Designing a minibinder against an Erwinia lipoprotein

The surface this binder covers on its target, a lipoprotein from Erwinia, is built mostly from helices and the loops beside them, and it mixes nonpolar side chains with charged ones. The binder, 76 residues long, lays two helices against it. All structures and outcomes here are computed, and no statement about binding has been tested by experiment.

Target sequence: MRNLSFLLMTLCLFSTSAACSSVMVEENWGQFISNIAKGNSQTIAVLPGKIKAISHSITDPQAIELVEAISFALINKPLATLQATEEIGTSADTLVQRFDSGSICSVPAIMSYTKSSVLQYYALATEALKKAGKPAAECLNIMQAAMAEIQQEDERGEMKRGNKSFNSVRASG

Starting binder: DDDDDDDDERREFLEKAFRRLLRIQVYFMDLYEDFKEEAEKNGLDEDEEAQEILAIMRAILDIFEAIEKILRELLR

Predicted starting complex, target first:
């Protein structure tokens, strides 16, 4: 009994980051996603640390939601978002790297959206990146290349038509 | 210079492949989740054939993640 209780306490200590991730995911996931998408500066500033803590515990649907939220954060707070995704990109962990600038600027999560929503996102995101200037230039270049590819794929009938709709509430944050 | 052009063409190819892979991953994750959800609605949770298809789709997603890792290493 005592040895088992001590062993369990030791295992809990070794699993601290996993326990924190579970609490974060269970308690505040929807709010976390919403705050990112709206461009909440406090949430974006801590994003690299949060992603490193939860990257191994979130599901694939949650990872897609997170990529989507960060994609919309580019519209509302382009420089703060890119600072976070650049820091994320310094990780050697592939599950963390999926949220880096190269991934986010490629707009992969928008494939789940209608064609009109993808085009609306692109117009708003490129406008925000242009206004952000030189620090956002590489992201803008990546996004333009990705959208050219997506448009070619759509012309060939290869683009999946998603059913999600972009709405101005996410863009206005 | 010829060496610079070859490196630029190689990098451009890899960057394009990487971006396309990311889009395919999202598409296939949605397809997997749609199939899984439809199977549950039709009471196929214990159907061996439906579960075997889901397992194969999961394995394909794992392969895409492995390819993503390789492409990131090549683009470093």
């Amino acid at each position: 009994m005592r040895n088992l209780s001590f062993l369990l306490m030791t295992l809990c200590l070794f699993s601290t980051s996993a326990a924190c991730s579970s609490v974060m995911v269970e308690e505040n996931w929807g709010q976390f996603i919403s705050n990112i998408a709206k461009g909440n500066s406090q949430t974006i500033a801590v994003l690299p640390g949060k992603i490193k803590a939860i990257s191994h515990s979130i599901t694939d649907p949650q990872a897609i939601e997170l990529v989507e939220a960060i994609s919309f954060a580019l519209i509302n707070k382009p420089l703060a978002t890119l600072q976070a995704t650049e820091e994320i990109g310094t990780s050697a962990d592939t599950l963390v790297q999926r949220f880096d600038s190269g991934s986010i600027c490629s707009v992969p999560a928008i494939m789940s959206y209608t064609k009109s929503s993808v085009l609306q996102y692109y117009a708003l995101a490129t406008e925000a990146l242009k206004k952000a200037g030189k620090p956002a230039a590489e992201c803008l270049n990546i996004m333009q290349a990705a959208m050219a590819e997506i448009q070619q794929e759509d012309e060939r009938g290869e683009m999946k038509r998603g059913n999600k709709s972009f709405n101005s509430v996410r863009a206005s944050g | 210079d010829d060496d610079d052009d070859d490196d630029d063409e190689r990098r451009e190819f890899l960057e394009k492949a990487f971006r396309r892979l990311l889009r395919i991953q999202v598409y296939f994750m949605d397809l997997y989740e749609d199939f899984k959800e439809e199977a549950e609605k039709n009471g196929l949770d214990e159907d061996e054939e439906a579960q075997e298809i889901l397992a194969i789709m999961r394995a394909i997603l794992d392969i895409f993640e492995a390819i993503e890792k390789i492409l990131r290493e090549l683009l470093r």

Each mutant is made from the incumbent, the best design so far, and compared with it. Substitutions are always in the binder.

What does V26W do? V26, on the binder's first helix, rests against the target's P108 and A109.

Result: The substitution is expected to help, and the mutant becomes the incumbent. W26 keeps P108 and reaches the target's A63, I64, V67, R98 and F99. The broad indole ring probably fills a largely nonpolar pocket that valine is too small to occupy.

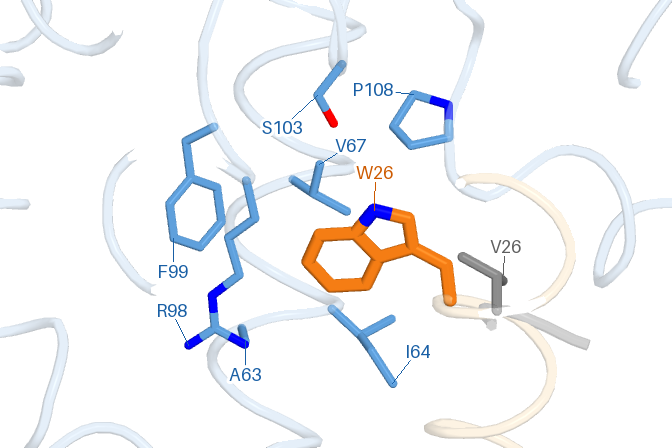
V26W with target residues A63, I64, V67, R98, F99, S103 and P108; close-ups show the old side chain in gray, the new one in orange and the target in blue. Only one of the repeated predictions is pictured each time, with dashes for its possible hydrogen bonds; a bond that most other predictions lack is treated as absent in the text.

What about Y32K, farther along that helix? The tyrosine only grazes the target's D60.

Result: This is expected to help, and K32 is carried forward. The lysine forms a salt bridge with D60, so the likely gain is a positive charge, on a flexible arm, beside an acidic group.

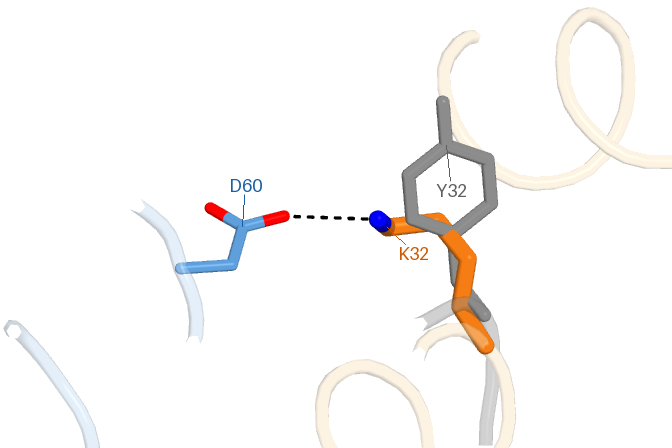
Y32K beside the target's D60.

How does I24L fare? I24, on the first helix, brushes the target's M111.

Result: No real change is expected, and the incumbent stays. Leucine makes the same faint contact, so moving the side chain's branch seems to matter little.

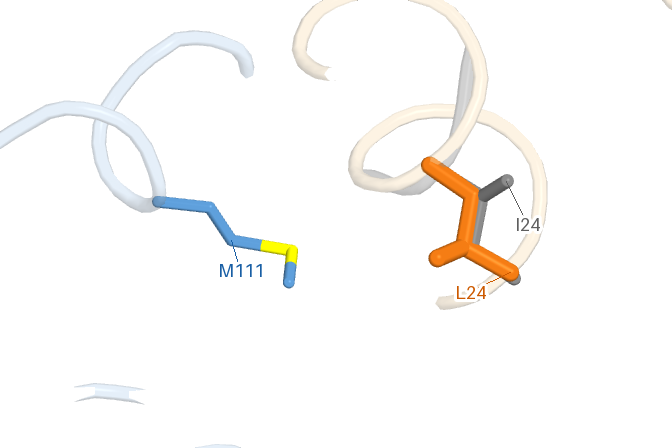
I24L near the target's M111.

And I24M, which replaces that same light touch on M111 with an unbranched side chain?

Result: The prediction is level again, and I24 remains. Methionine has no lasting contact with the target, suggesting that this position contributes little to the interface.

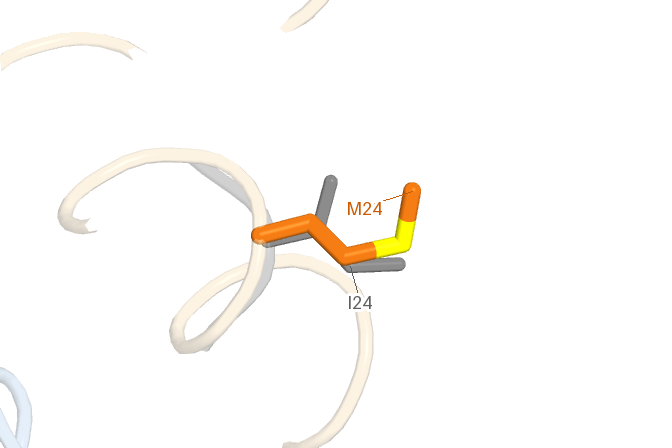
I24M, with no target residue close enough to draw.

What happens with D30M and E65Q together? D30, on the first helix, forms a salt bridge with the target's K164, while E65, on the second, lies against its T94.

Result: The pair is expected neither to help nor to hurt, and is set aside. M30 packs against the target's I64 and S112, and Q65 against L95. New packing may offset the lost bridge, though the separate effects are unknown.

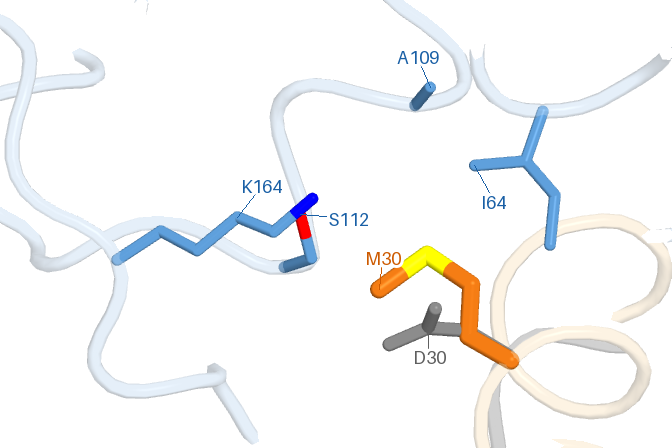
D30M with the target's I64, A109, S112 and K164.

What if L22I is paired with E65L? L22, on the first helix, touches the target's S103, and E65 still meets T94.

Result: Together they are expected to help, and both enter the incumbent. I22 adds the target's S106 and P108, while L65 leans on R98, whose long stem can suit a nonpolar neighbor. The binder's F18 also gains the target's G102, and its R19 gains I142 and A145. Closer packing is a plausible cause, but neither substitution can claim the credit alone.

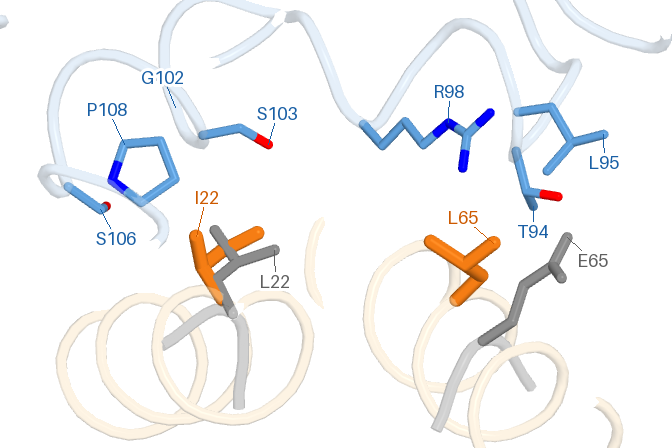
L22I and E65L with the target's T94, L95, R98, G102, S103, S106 and P108.

How do L31E and R58D compare with this incumbent? L31, on the first helix, has no steady partner on the target; R58, on the second, makes a salt bridge with the target's D60.

Result: They are expected to make little difference and are dropped. E31 finds no partner either, and D58 puts a negative charge near D60. That should be unfavorable, and the contacts do not explain why it is tolerated.

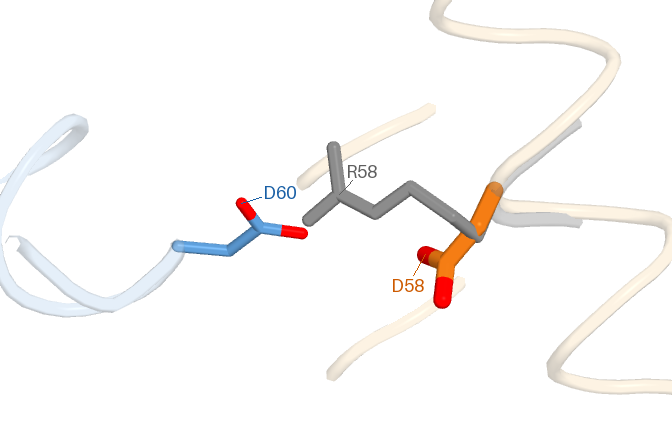
R58D beside the target's D60.

What does F64L bring? The binder's F64, on the second helix, makes no consistent contact with the target.

Result: Predicted binding is about the same, so F64 stays. L64 is also out of contact. The neighboring L65 shifts from the target's R98 to T94, a rearrangement with no apparent net effect.

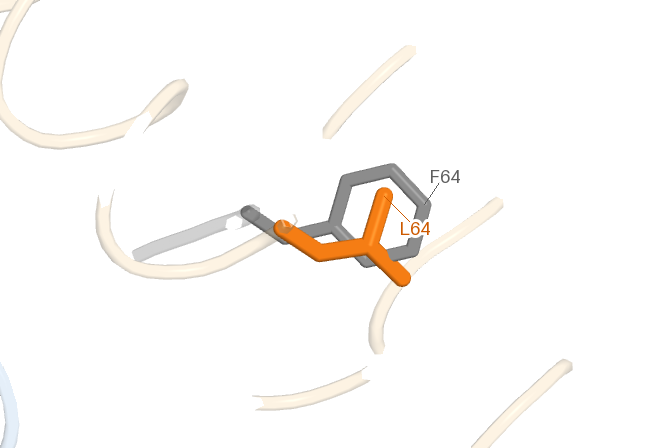
F64L, with no target residue near enough to show.

What does R58D do by itself, given the arginine's salt bridge to the target's D60?

Result: Even alone, it is not expected to help or hurt, and R58 is retained. D58 again sits near a like charge. The bridge from position 58 appears dispensable, perhaps because water screens the charges there.

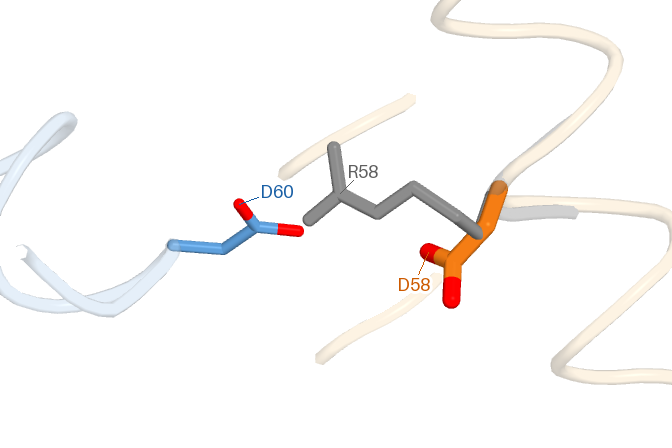
R58D and the target's D60.

What about E37R, a charge reversal on the first helix? E37 has no regular contact with the target.

Result: The outlook is unchanged, as is the incumbent. R37 makes no contact either, presumably leaving its charge without a partner.

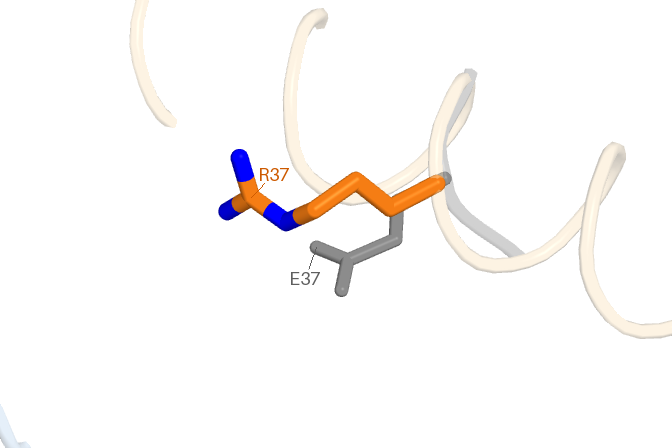
E37R, with no target residue in drawing range.

Suppose L31E is combined with K41E? Both original residues lie on the first helix without steady target contacts.

Result: No gain or loss is expected, and neither is kept. The glutamates stay clear of the target. The binder's R20 loses its salt bridge with the target's E153, apparently at little cost.

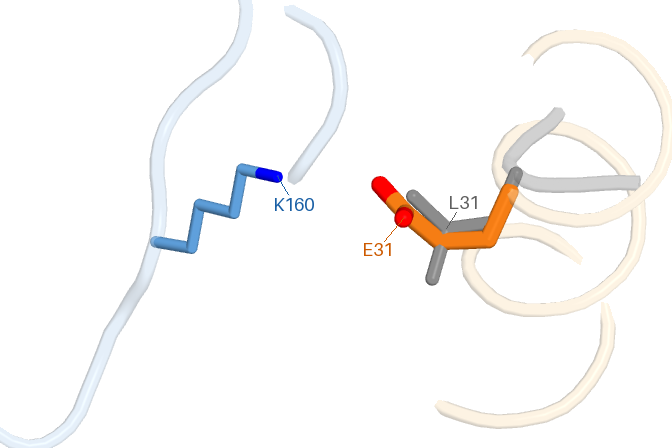
L31E with the target's K160.

What follows from W26E with K32R? W26 sits among the target's A63, I64, V67, R98, F99 and P108, and K32 packs against D60 and forms a salt bridge with it.

Result: This mutant is expected to hurt badly and is rejected. R32 preserves the bridge. E26 lies against the target's P108, A109 and M111, hydrogen bonding to the backbone of the latter two, but leaves the rest of the pocket. That vacancy is the likelier cause, although the pairing prevents a firm assignment.

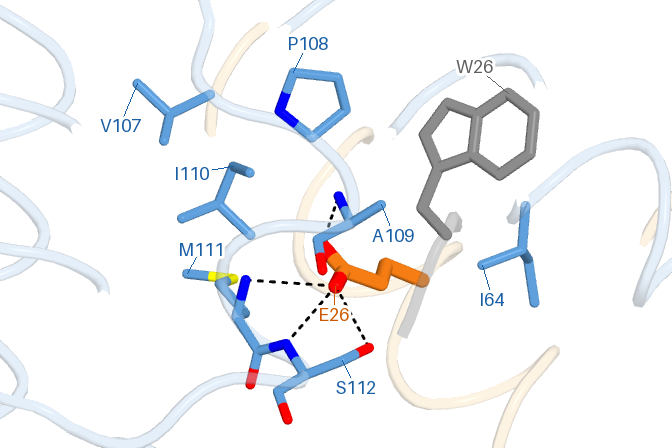
W26E with the target's I64, V107, P108, A109, I110, M111 and S112.

How do E37R and R58D behave together? E37 is free of the target, while R58 pairs with its D60.

Result: The combination is expected to be neutral and is not adopted. R37 remains unpartnered and D58 lies near D60, as when each is made singly.

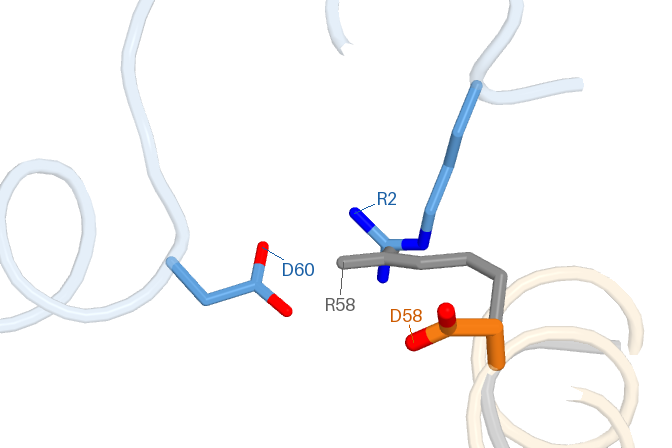
R58D with the target's R2 and D60.

What if I22L and W26V restore the starting residues at those positions? I22 touches the target's S103, S106 and P108, and W26 occupies the adjoining pocket.

Result: The reversal is expected to hurt a great deal, so the incumbent holds. L22 keeps only S103, V26 keeps only P108, and the binder's F18 and R19 give up their added contacts. Lost packing probably explains the drop, and K32 and L65 do not make up for it.

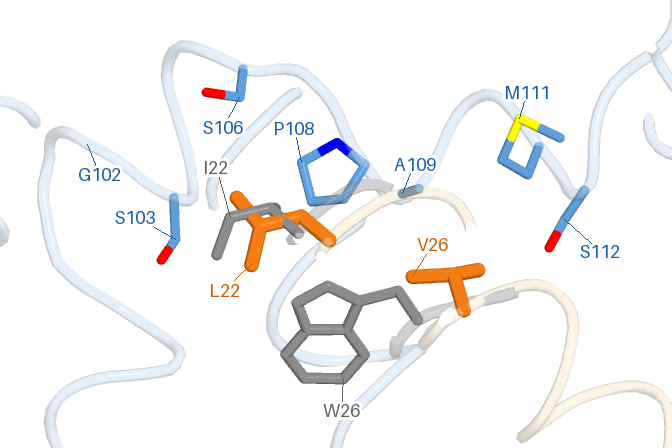
W26V and I22L with the target's G102, S103, S106, P108, A109, M111 and S112.

What does K41E do alone? K41 has no persistent contact with the target.

Result: Expected binding stays level, and K41 is kept. E41 is equally detached, so the sign of this charge seems unimportant.

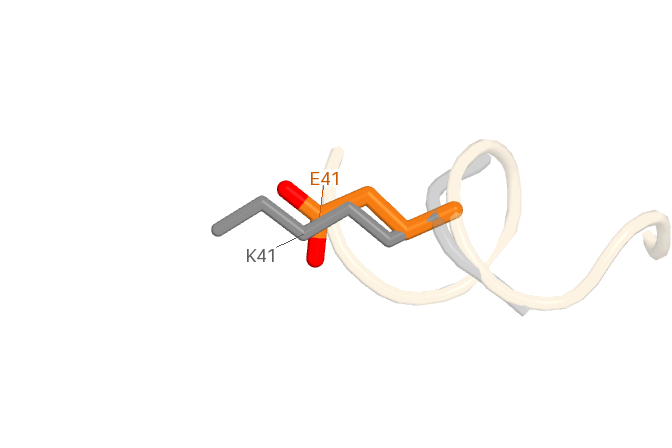
K41E, with no target residue close enough to appear.

How does W26F, one aromatic for another, perform? The tryptophan spans the pocket from the target's A63 and I64 to F99 and P108.

Result: It is expected to hurt, and W26 stays. F26 retains the target's V67, R98 and P108 but loses A63, I64 and F99. Size and shape seem to count as well as aromatic character: the smaller ring covers only part of the pocket.

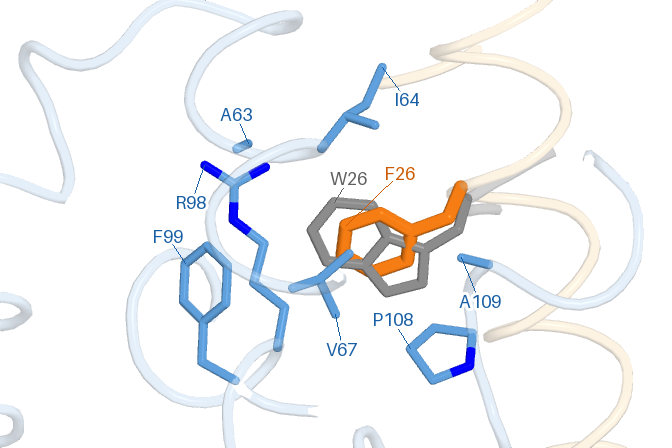
W26F with the target's A63, I64, V67, R98, F99, P108 and A109.

And R58N, which puts an uncharged amide in place of the arginine bridging to the target's D60?

Result: It is expected to leave binding much as it is, and is not taken up. N58 hardly reaches D60. Positive, negative and neutral residues all fare alike here, suggesting little reliance on this position.

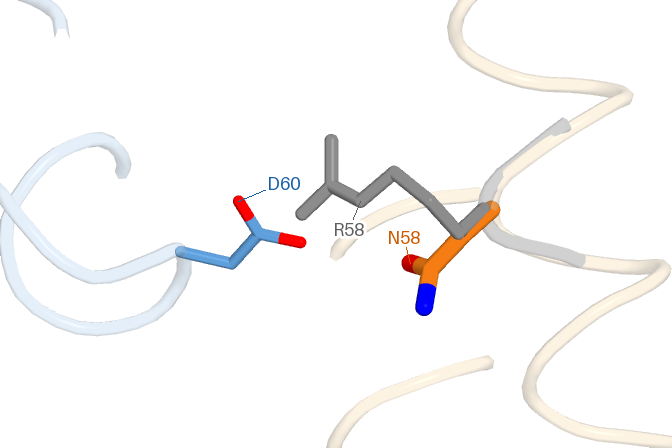
R58N near the target's D60.

The best design overall carries L22I, V26W, Y32K and E65L. It is expected to bind far better than the start, and its interface is predicted with confidence.

Final binder: DDDDDDDDERREFLEKAFRRLIRIQWYFMDLKEDFKEEAEKNGLDEDEEAQEILAIMRAILDIFLAIEKILRELLR

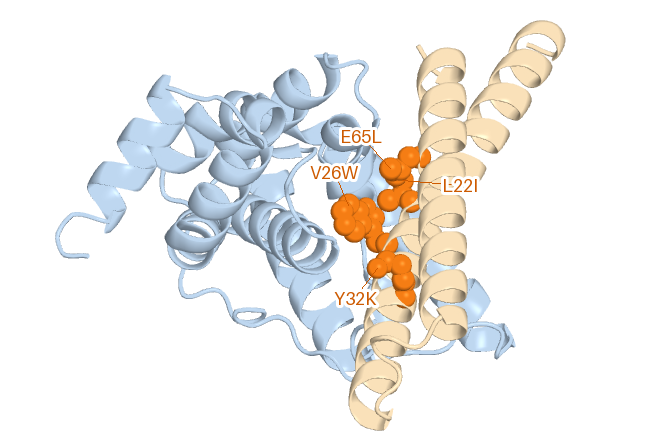
The final complex, with the target pale blue, the binder pale orange and side chains that differ from the start as orange spheres.

What, then, does this target want? The predictions favor, above all, a large aromatic side chain at binder position 26, with tryptophan the best of those tried for the pocket formed by the target's A63, I64, V67, R98, F99 and P108. They also favor lysine at 32, facing the target's D60, and, as a pair, isoleucine at 22 against S103, S106 and P108 with leucine at 65 against R98.

The modelled interface also includes salt bridges from the binder's R19 and R23 to the target's acidic patch at E149 and E153, and from its R72 to D100, though no mutant tests them directly. The predictions argue against a smaller residue at 26, and probably an acidic one, and show little to gain from the changes tried at binder positions 24, 31, 37, 41, 58 and 64.